The target is the putative sulfurtransferase DsrE.

Target sequence: MKLQCSTSQGAAPGEADDTSRQPVKFGILVSEGPYTHQASDTAYHFTAAALGSGHEIVRIFFYHDGVNNGTSLGVPPQDDRNITTRWRELAEKHNLDMVLCITAAQRRGLLDPDAAKRAGKDTSNMAQGFNISGLGQLIDAGIQADRLLVFGD

Starting minibinder sequence: GEAEFAERIVALIADPDAPPGRHLVIEIALPPGAPEPEIPVALVTIMPDGRNVRVRSDTEKLLEEIRRAQ

Folding the sequences together gives this model.
């Protein structure tokens, strides 16, 4: 297995200025649920760092178990921060387009108010700041983006 | 910390000269003010087309795979 190892030490050099003047458009795909895998947390910190470096986030698409990052009803493990709230706050700050895959969400019992009503459910549980849509939004993000990143294990 | 770890991943992926293939990103604890012994690990795979990138970041799973390859 060929590996290239990167390390950070001490004060950061000033390389970021040159990089920030050539913005990259990133599409983000998150395929793992919160707390049980590190993919969502890593994707969150990547997104924040990319924006802080002057790059663009075209869309964050949550697929498979990743849709569970968009639930308003998640209770984090005792020592963890609420990852859904962190995504929402980041998206609000930067006007990010966060999309939950509709079929993956509904299969997992994650519904917006209109979908809950149509399905005869007593309540809905999609968090504010997320949109719900189909895989066409992922395909479109891949077309617009310079790089499409899949966070998953 | 976590912000610096993410910045290294951004720098790798945003670099137009980064070669395709697997890249192991490791955060080394900083001198004073970095007391945590945790060493997060991510495996970043830049696909041959240079556009598609996969990021695996389950640190304990990755470390176990590295250990078993020894």
């Amino acid at each position: 297995m060929k590996l290239q190892c990167s390390t950070s030490q001490g004060a950061a050099p000033g390389e970021a200025d040159d990089t920030s003047r050539q913005p990259v458009k990133f599409g983000i795909l998150v395929s793992e649920g919160p707390y049980t895998h590190q993919a969502s947390d890593t994707a969150y910190h990547f997104t924040a760092a990319a924006l802080g470096s002057g790059h663009e986030i075209v869309r964050i698409f949550f697929y498979h178990d990743g849709v569970n990052n968009g639930t308003s009803l998640g209770v984090p493990p005792q020592d963890d921060r609420n990852i859904t709230t962190r995504w929402r706050e980041l998206a609000e700050k930067h006007n990010l387009d966060m999309v939950l895959c509709i079929t993956a969400a509904q299969r997992r019992g994650l519904l917006d108010p209109d979908a809950a009503k149509r399905a005869g459910k007593d309540t809905s549980n999609m968090a504010q700041g997320f949109n719900i849509s189909g895989l066409g939004q992922l395909i479109d993000a891949g077309i617009q983006a310079d790089r499409l990143l899949v966070f998953g294990d | 910390g976590e912000a610096e770890f993410a910045e290294r991943i951004v720098a790798l992926i945003a670099d137009p000269d980064a070669p395709p293939g697997r890249h192991l990103v490791i955060e080394i604890a900083l001198p004073p003010g970095a007391p945590e012994p945790e060493i997060p690990v991510a495996l970043v795979t830049i696909m041959p087309d240079g556009r598609n990138v996969r990021v695996r970041s389950d640190t304990e799973k990755l470390l176990e795979e590295i250990r078993r390859a020894q």

Every structure and binding outcome here is a computed prediction, and none has been measured in an assay.

The first mutant is S57V. Ser57 sits in a binder loop, where it nestles against and hydrogen bonds to the target's Thr42 while its backbone bonds to Asp153. Predicted engagement of the target by the S57V variant wanes sharply, so the starting design remains the current lead. No reliable bound arrangement emerges. Valine has no hydroxyl and adds a branch, which suggests that this spot needs a small side chain able to hydrogen bond.

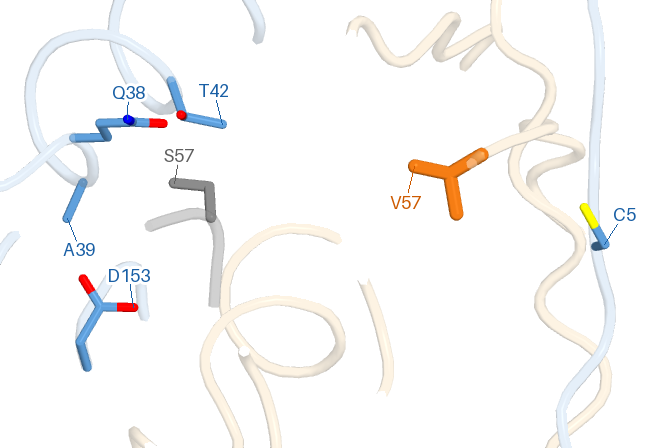
S57V laid onto the earlier design's pose, with the old side chain in gray, the new one in orange and target residues, including Gln38, Thr42 and Asp153, in blue. The close-ups each come from a single predicted structure, whose polar contacts are dashed; the description keeps to bonds found in a majority of the models.

L30R changes a binder loop leucine that rests against the target's Gln9. The variant's modelled binding parallels that of the current lead, and the swap is not kept. Arg30 finds no lasting partner on the target, so the leucine's contact was probably worth little.

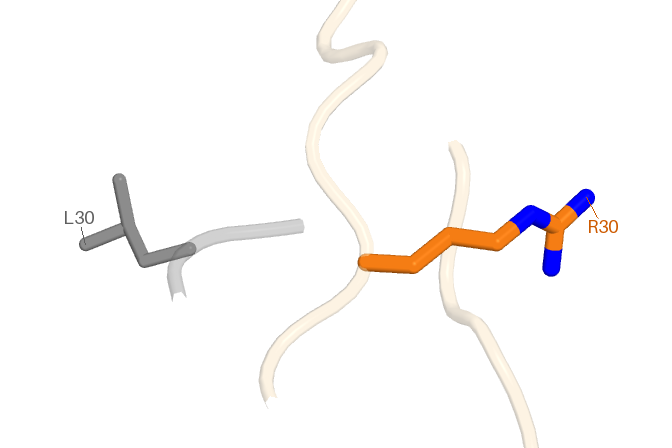
L30R, with the old binder laid onto the new pose and no target residue near enough to draw.

E2I+E7D alters the binder's first helix. Glu2 lies against and hydrogen bonds to the target's His45, forms a salt bridge with Arg81 and sits near the like-charged Asp41, while Glu7 only grazes Ala49. Against the target, the pair makes for an essentially unchanged binder in the prediction, and neither swap is kept. Ile2 still leans on His45, but some binder contacts with the target's Ser6 and Ser8 disappear. Relief from charge repulsion may offset the lost polar bonds, though the swaps cannot be judged separately.

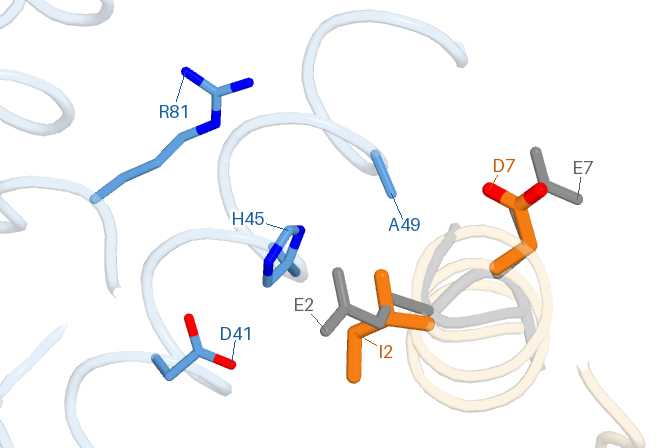
E2I+E7D beside the target's Asp41, His45, Ala49 and Arg81.

Farther along that helix comes I13W. The binder's Ile13 fits against the target's Phe26, Phe46 and Leu149, and its backbone hydrogen bonds to Arg147. With I13W, the binder is predicted to bind far less tightly, and Ile13 stays. The mutant cannot be placed on the target with confidence. Tryptophan is hydrophobic, but its double ring is probably too large for this space.

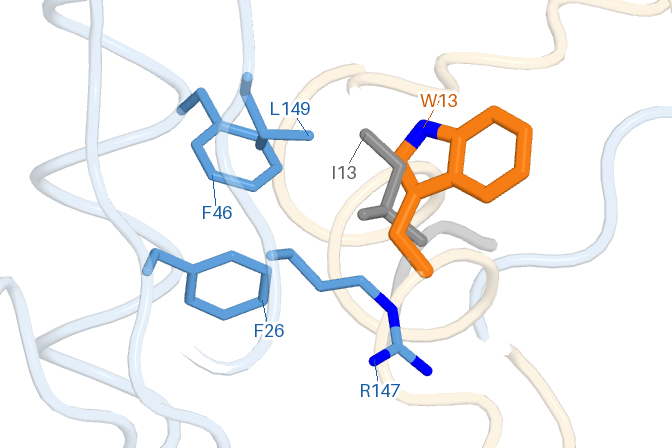
I13W among the target's Phe26, Phe46, Arg147 and Leu149.

I9R replaces the isoleucine one turn earlier in the binder's helix, which also touches the target's Phe46. The computed binding verdict on I9R is strongly unfavorable, and the swap is dropped. There is no trustworthy complex to inspect, but burying a charge against a hydrophobic surface is a likely cost.

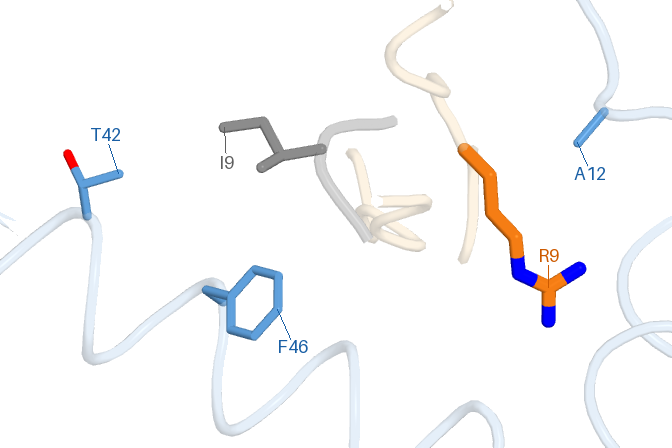
I9R laid onto the earlier design's pose, near the target's Ala12, Thr42 and Phe46.

V55I sits in the binder's third strand, where Val55 makes backbone hydrogen bonds with the target's Val150 and Gly152 and rests its side chain on Phe151. For predicted binding, V55I is beneficial, and this mutant becomes the current lead. Ile55 keeps those contacts and also reaches the target's Leu149. Its extra carbon plausibly fills spare hydrophobic space, while its branching next to the backbone, like valine's, suits a strand.

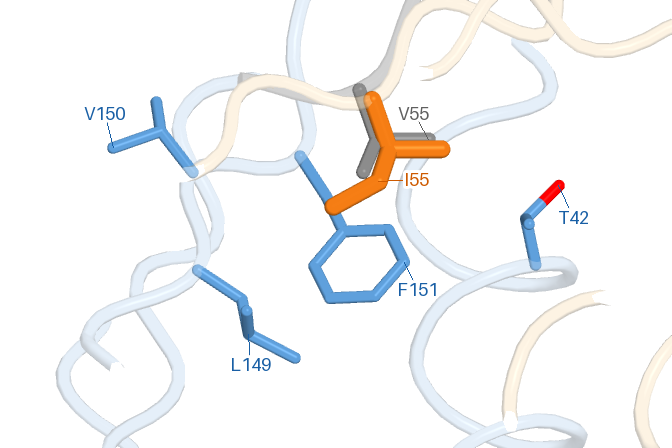
V55I with the target's Thr42, Leu149, Val150 and Phe151.

R51N changes the binder loop leading into that strand. Arg51 hydrogen bonds through its side chain to the target's backbone at Gly142 and Ala145, and pairs its own backbone with Leu148. Modelled engagement by the R51N variant falls steeply, so Arg51 is retained. No dependable pose is found. Asparagine can donate hydrogen bonds too, but it is uncharged and probably too short to reach the same partners.

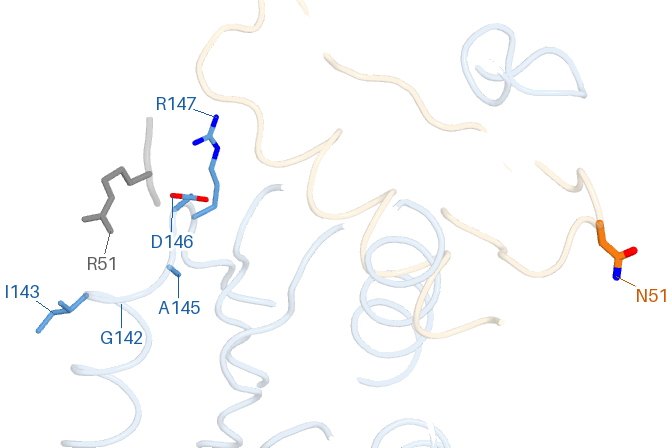
R51N laid onto the earlier design's pose, near the target's Gly142, Ala145, Asp146 and Arg147.

V53L returns to the binder's third strand. Val53 pairs its backbone with the target's Leu148 and Val150, and its side chain meets Leu149. The V53L variant's predicted binding underperforms the current lead by a wide margin, and the swap is discarded. Without a convincing bound structure, the reason is a guess: leucine branches farther from the backbone than valine, which may fit this site poorly and favor the strand less.

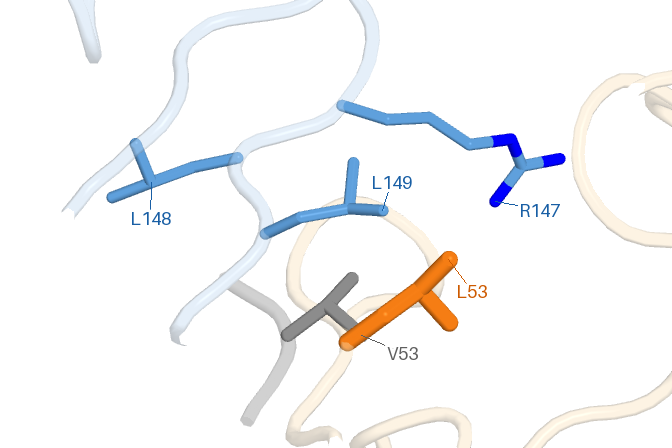
V53L next to the target's Arg147, Leu148 and Leu149.

I9L revisits the binder's helical Ile9, which lies against the target's Phe46. Against the target, I9L makes for a better predicted binder, and it joins V55I in the current lead. Leu9 still touches Phe46, and the neighboring binder residue Arg8 now rests on the target's Ser6 and hydrogen bonds to it and to the backbone of Thr7. Unlike arginine at position 9, leucine preserves the hydrophobic contact, and it generally suits helices better than isoleucine, so it may help seat this one.

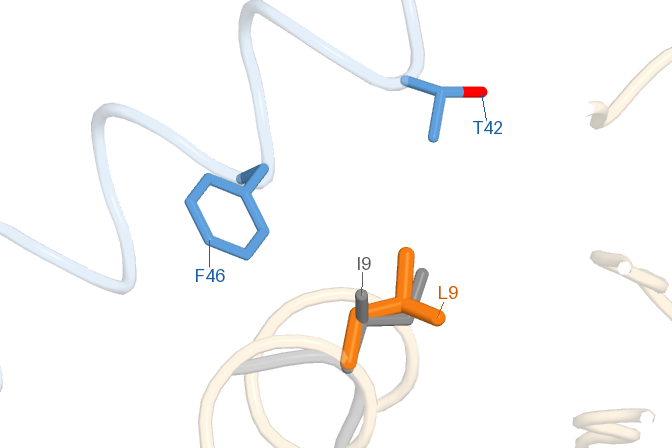
I9L beside the target's Thr42 and Phe46.

V53I again replaces the binder's Val53, the strand residue that pairs with the target's Leu148 and Val150 and touches Leu149. With V53I, the binder appears in the model to bind about as tightly, so valine stays. Ile53 holds the same contacts and adds one with the target's Arg147, while the binder's Arg51 gains a hydrogen bond to the backbone of Asp146. Isoleucine and leucine are the same size, so their different outcomes point to shape, with branching next to the backbone apparently preferred.

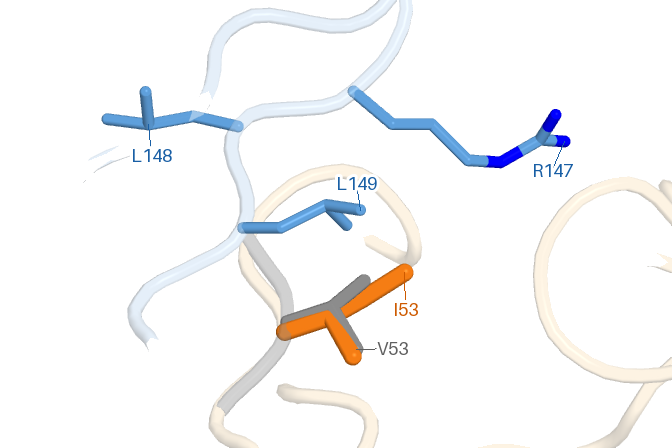
V53I with the target's Arg147, Leu148 and Leu149.

R51K+K61R exchanges positive residues in the binder. Arg51, in its loop, bonds to the target's backbone at Gly142, Ala145 and Leu148, and Lys61, in the second helix, just brushes Asp153. Looking at this pair, the predicted binding verdict is neutral, and neither swap is carried forward. Lys51 keeps those hydrogen bonds and touches Asp146, and Arg61 bonds to the backbone of Asp153, while contacts with the target's Leu3 and Thr7 are lost elsewhere. Set beside R51N, this suggests that a long, positive side chain is what position 51 needs.

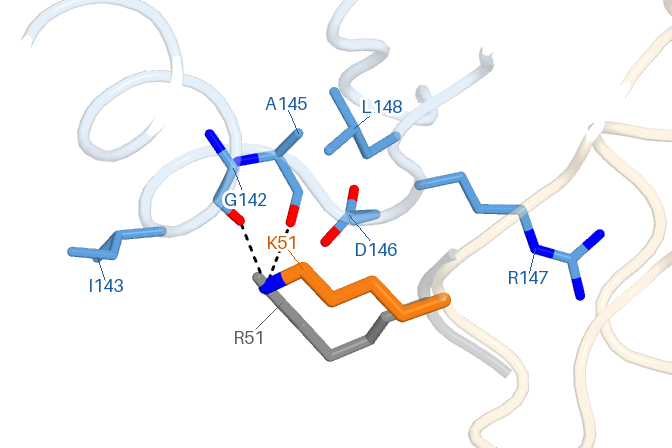
R51K near the target's Gly142, Ala145, Asp146 and Leu148.

R22Q lies in the binder's first strand, where Arg22 touches the target's Met1. For computed binding, R22Q is inconsequential, and the current lead stands. Gln22 meets the target's Leu3 instead and pairs its backbone with Gln4, while the binder's Arg8 and Leu24 give up contacts with Ser6, Thr7 and Leu3. Contacts along the target's N-terminal stretch seem to trade for one another at little cost.

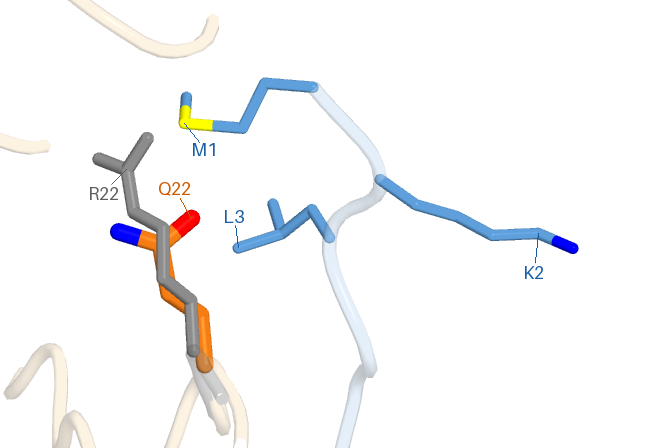
R22Q alongside the target's Met1, Lys2 and Leu3.

V10I+R56Y combines a helix swap with a strand swap. The binder's Val10 sits against the target's Phe46, Ala49 and Ala50, and Arg56 lies along Asp153 and forms a salt bridge with it. Engagement by this variant is predicted to weaken greatly, and both swaps are dropped. Ile10 touches the same residues as valine did, but Tyr56 has no stable contact, and the binder's Arg8 lets go of the target's Ser6 and Thr7. The missing salt bridge, crowding at position 10, or both could be responsible.

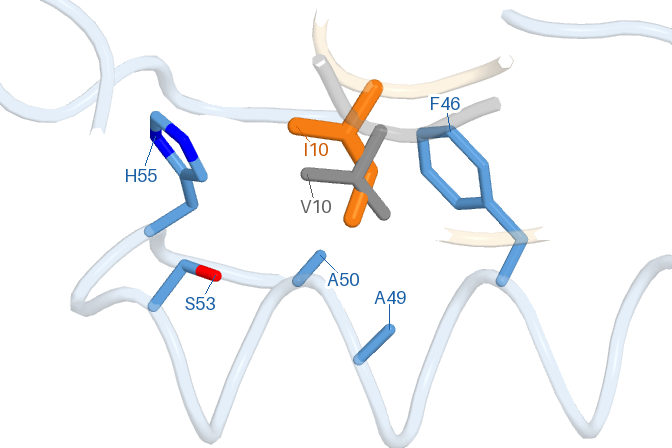
V10I among the target's Phe46, Ala49, Ala50, Ser53 and His55.

I26A+S57Y changes the binder's first strand and the loop after its third. Ile26 touches the target's Cys5, while Ser57 sits against Thr42, hydrogen bonds to it and, in the current lead, bonds through its backbone to Gln38. The variant's modelled binding falls far short of the current lead, so neither swap is kept. Ala26 has no steady partner, and Tyr57 leans on Gln38 without the hydrogen bonds. The binder's Arg22 and Ile66 pick up the target's Leu3, while Arg8 loses Ser6 and Thr7. Losing the serine is a plausible cause, given S57V, but I26A may contribute.

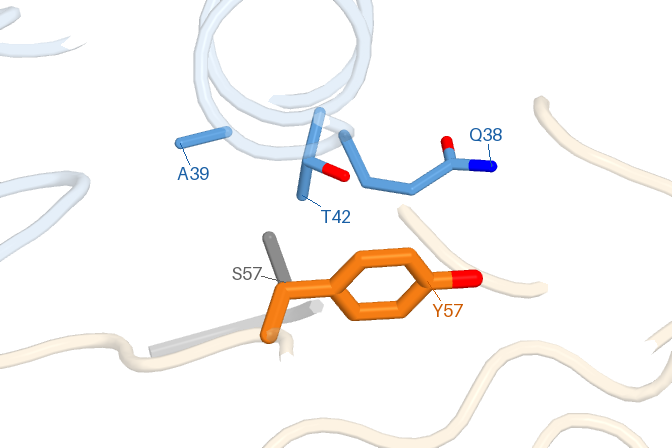
S57Y beside the target's Gln38, Ala39 and Thr42.

R56F changes only the binder's Arg56, the third-strand residue that forms a salt bridge with the target's Asp153. Against the target, R56F makes for a worse binder in the prediction, and arginine stays. Phe56 still lies against Asp153 but cannot pair with its charge, and binder contacts with the target's Gln4 and Ser6 are lost too. The charge pair therefore seems useful, in line with the mutant that contained R56Y.

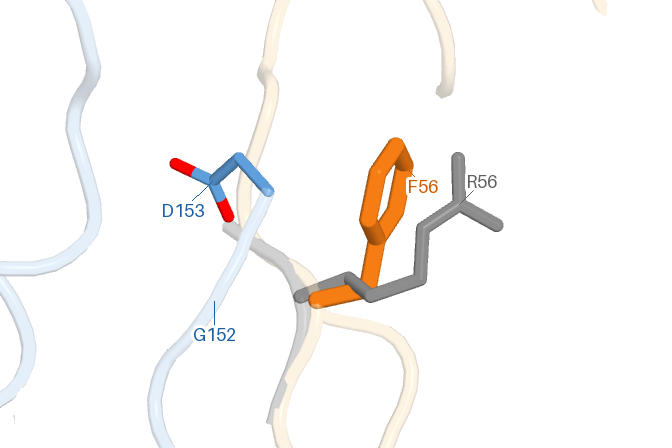
R56F with the target's Gly152 and Asp153.

I26R+N52D puts charges into the binder's first and third strands. Ile26 rests on the target's Cys5, and Asn52 makes only glancing contact with Leu148. With I26R+N52D, the binder is expected to bind more tightly, and both swaps join I9L and V55I in the current lead. Arg26 has no persistent target contact, and Asp52 still only skims Leu148. The binder's Arg51 gains a hydrogen bond to the backbone of the target's Asp146, while Arg8 releases Ser6 and Thr7. These contacts do not clearly explain the gain, and neither swap can be credited alone.

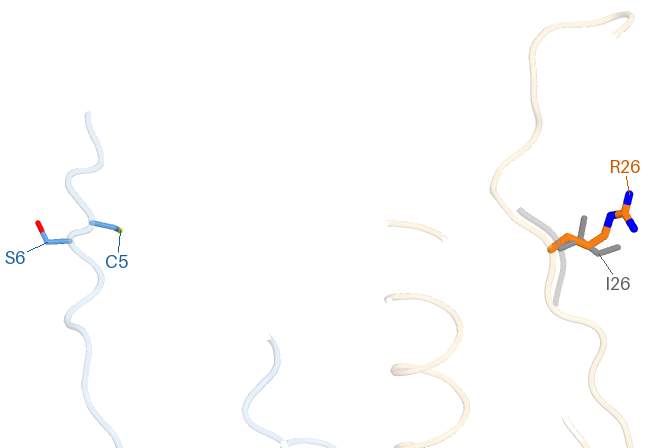
I26R near the target's Cys5 and Ser6.

L12Y replaces a leucine in the binder's first helix that scarcely reaches the target's Arg147. The modelled binding verdict on L12Y is heavily unfavorable, and the swap is left behind. Tyr12 makes no consistent target contact, and the binder's Ala14 parts from the target's His55. That is little to explain so large a drop, though the bulkier ring might disturb how the helix sits.

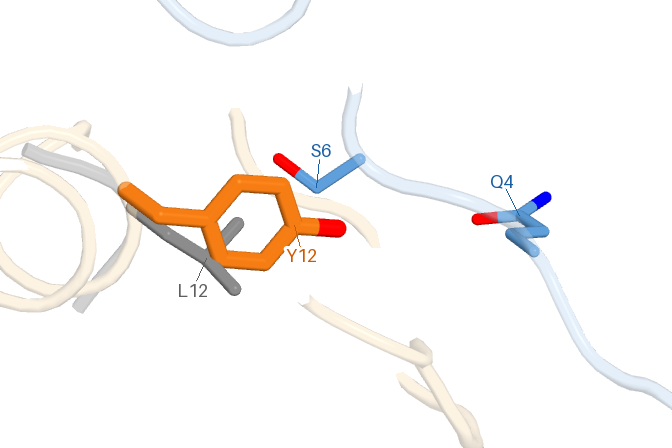
L12Y, with the old binder laid onto the new pose and the target's Gln4 and Ser6 drawn.

I13R puts a charge in place of the binder's Ile13, which nestles among the target's Phe26, Phe46 and Leu149 and bonds through its backbone to Arg147. For predicted binding, I13R is very harmful, and the current lead is unchanged. Arg13 keeps those contacts but brings its positive charge close to Arg147, and the binder's Ala14 loses the target's His55. Repulsion and a charge buried among hydrophobic residues probably both count against it.

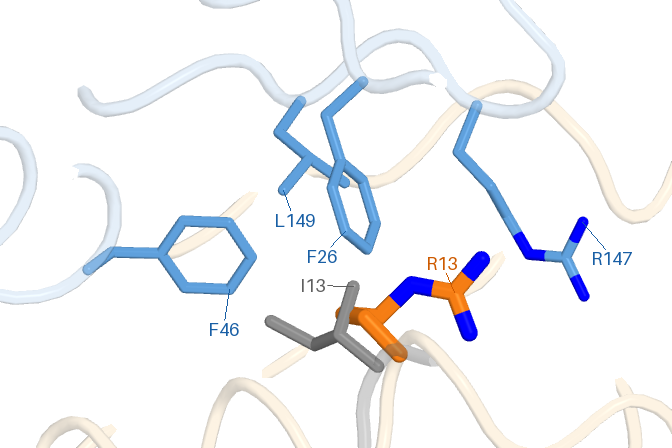
I13R surrounded by the target's Phe26, Phe46, Arg147 and Leu149.

I13W now comes up on the updated lead, where the binder's Ile13 still contacts the target's Phe26, Phe46, Leu149 and Arg147. Computed engagement by the I13W variant again drops sharply, and isoleucine stays. Once more no credible complex forms, which suggests that the swaps adopted elsewhere have made no room for tryptophan.

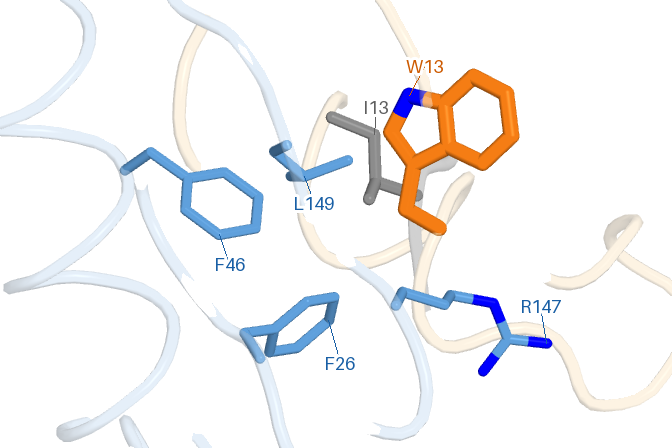
I13W with the target's Phe26, Phe46, Arg147 and Leu149.

The best design overall carries I9L+I26R+N52D+V55I. It is predicted to bind far better than the starting design, and its interface is modelled with confidence.

Final sequence: GEAEFAERLVALIADPDAPPGRHLVREIALPPGAPEPEIPVALVTIMPDGRDVRIRSDTEKLLEEIRRAQ

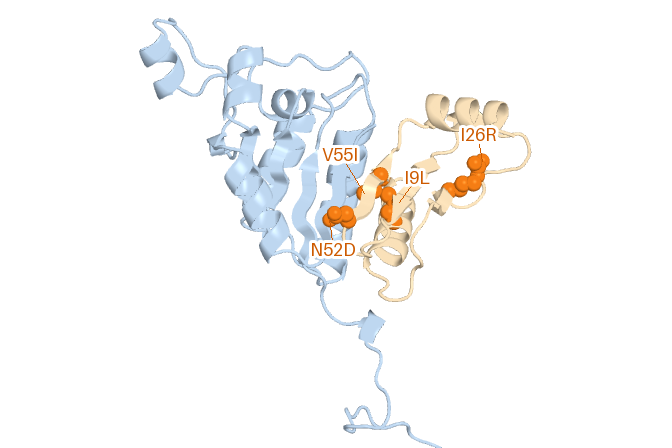
The whole final complex, with the target in pale blue, the binder in pale orange and the side chains that differ from the start as orange spheres.

The predictions favor a binder that covers DsrE's hydrophobic surface around Phe26, Phe46 and Leu149 with medium-sized aliphatic side chains from a helix. That means leucine at binder position 9 and isoleucine at 13, with valine retained at 10. They also favor a binder strand paired with the target's backbone from Leu148 to Gly152, carrying side chains that branch next to the backbone: valine or isoleucine at 53, and isoleucine at 55.

Around that core, the predictions favor a long, positive side chain at binder position 51 to reach the target's backbone at Gly142 and Ala145, arginine at 56 for Asp153, and serine at 57 for Thr42. The binder's Arg26 and Asp52 help when introduced together, for unclear reasons, while contacts with the target's N-terminal stretch appear dispensable. The swaps to avoid, by these predictions, are arginine at binder position 9 or 13, tyrosine at 12, tryptophan at 13, asparagine at 51, leucine at 53, an aromatic ring at 56 and a bulkier side chain at 57.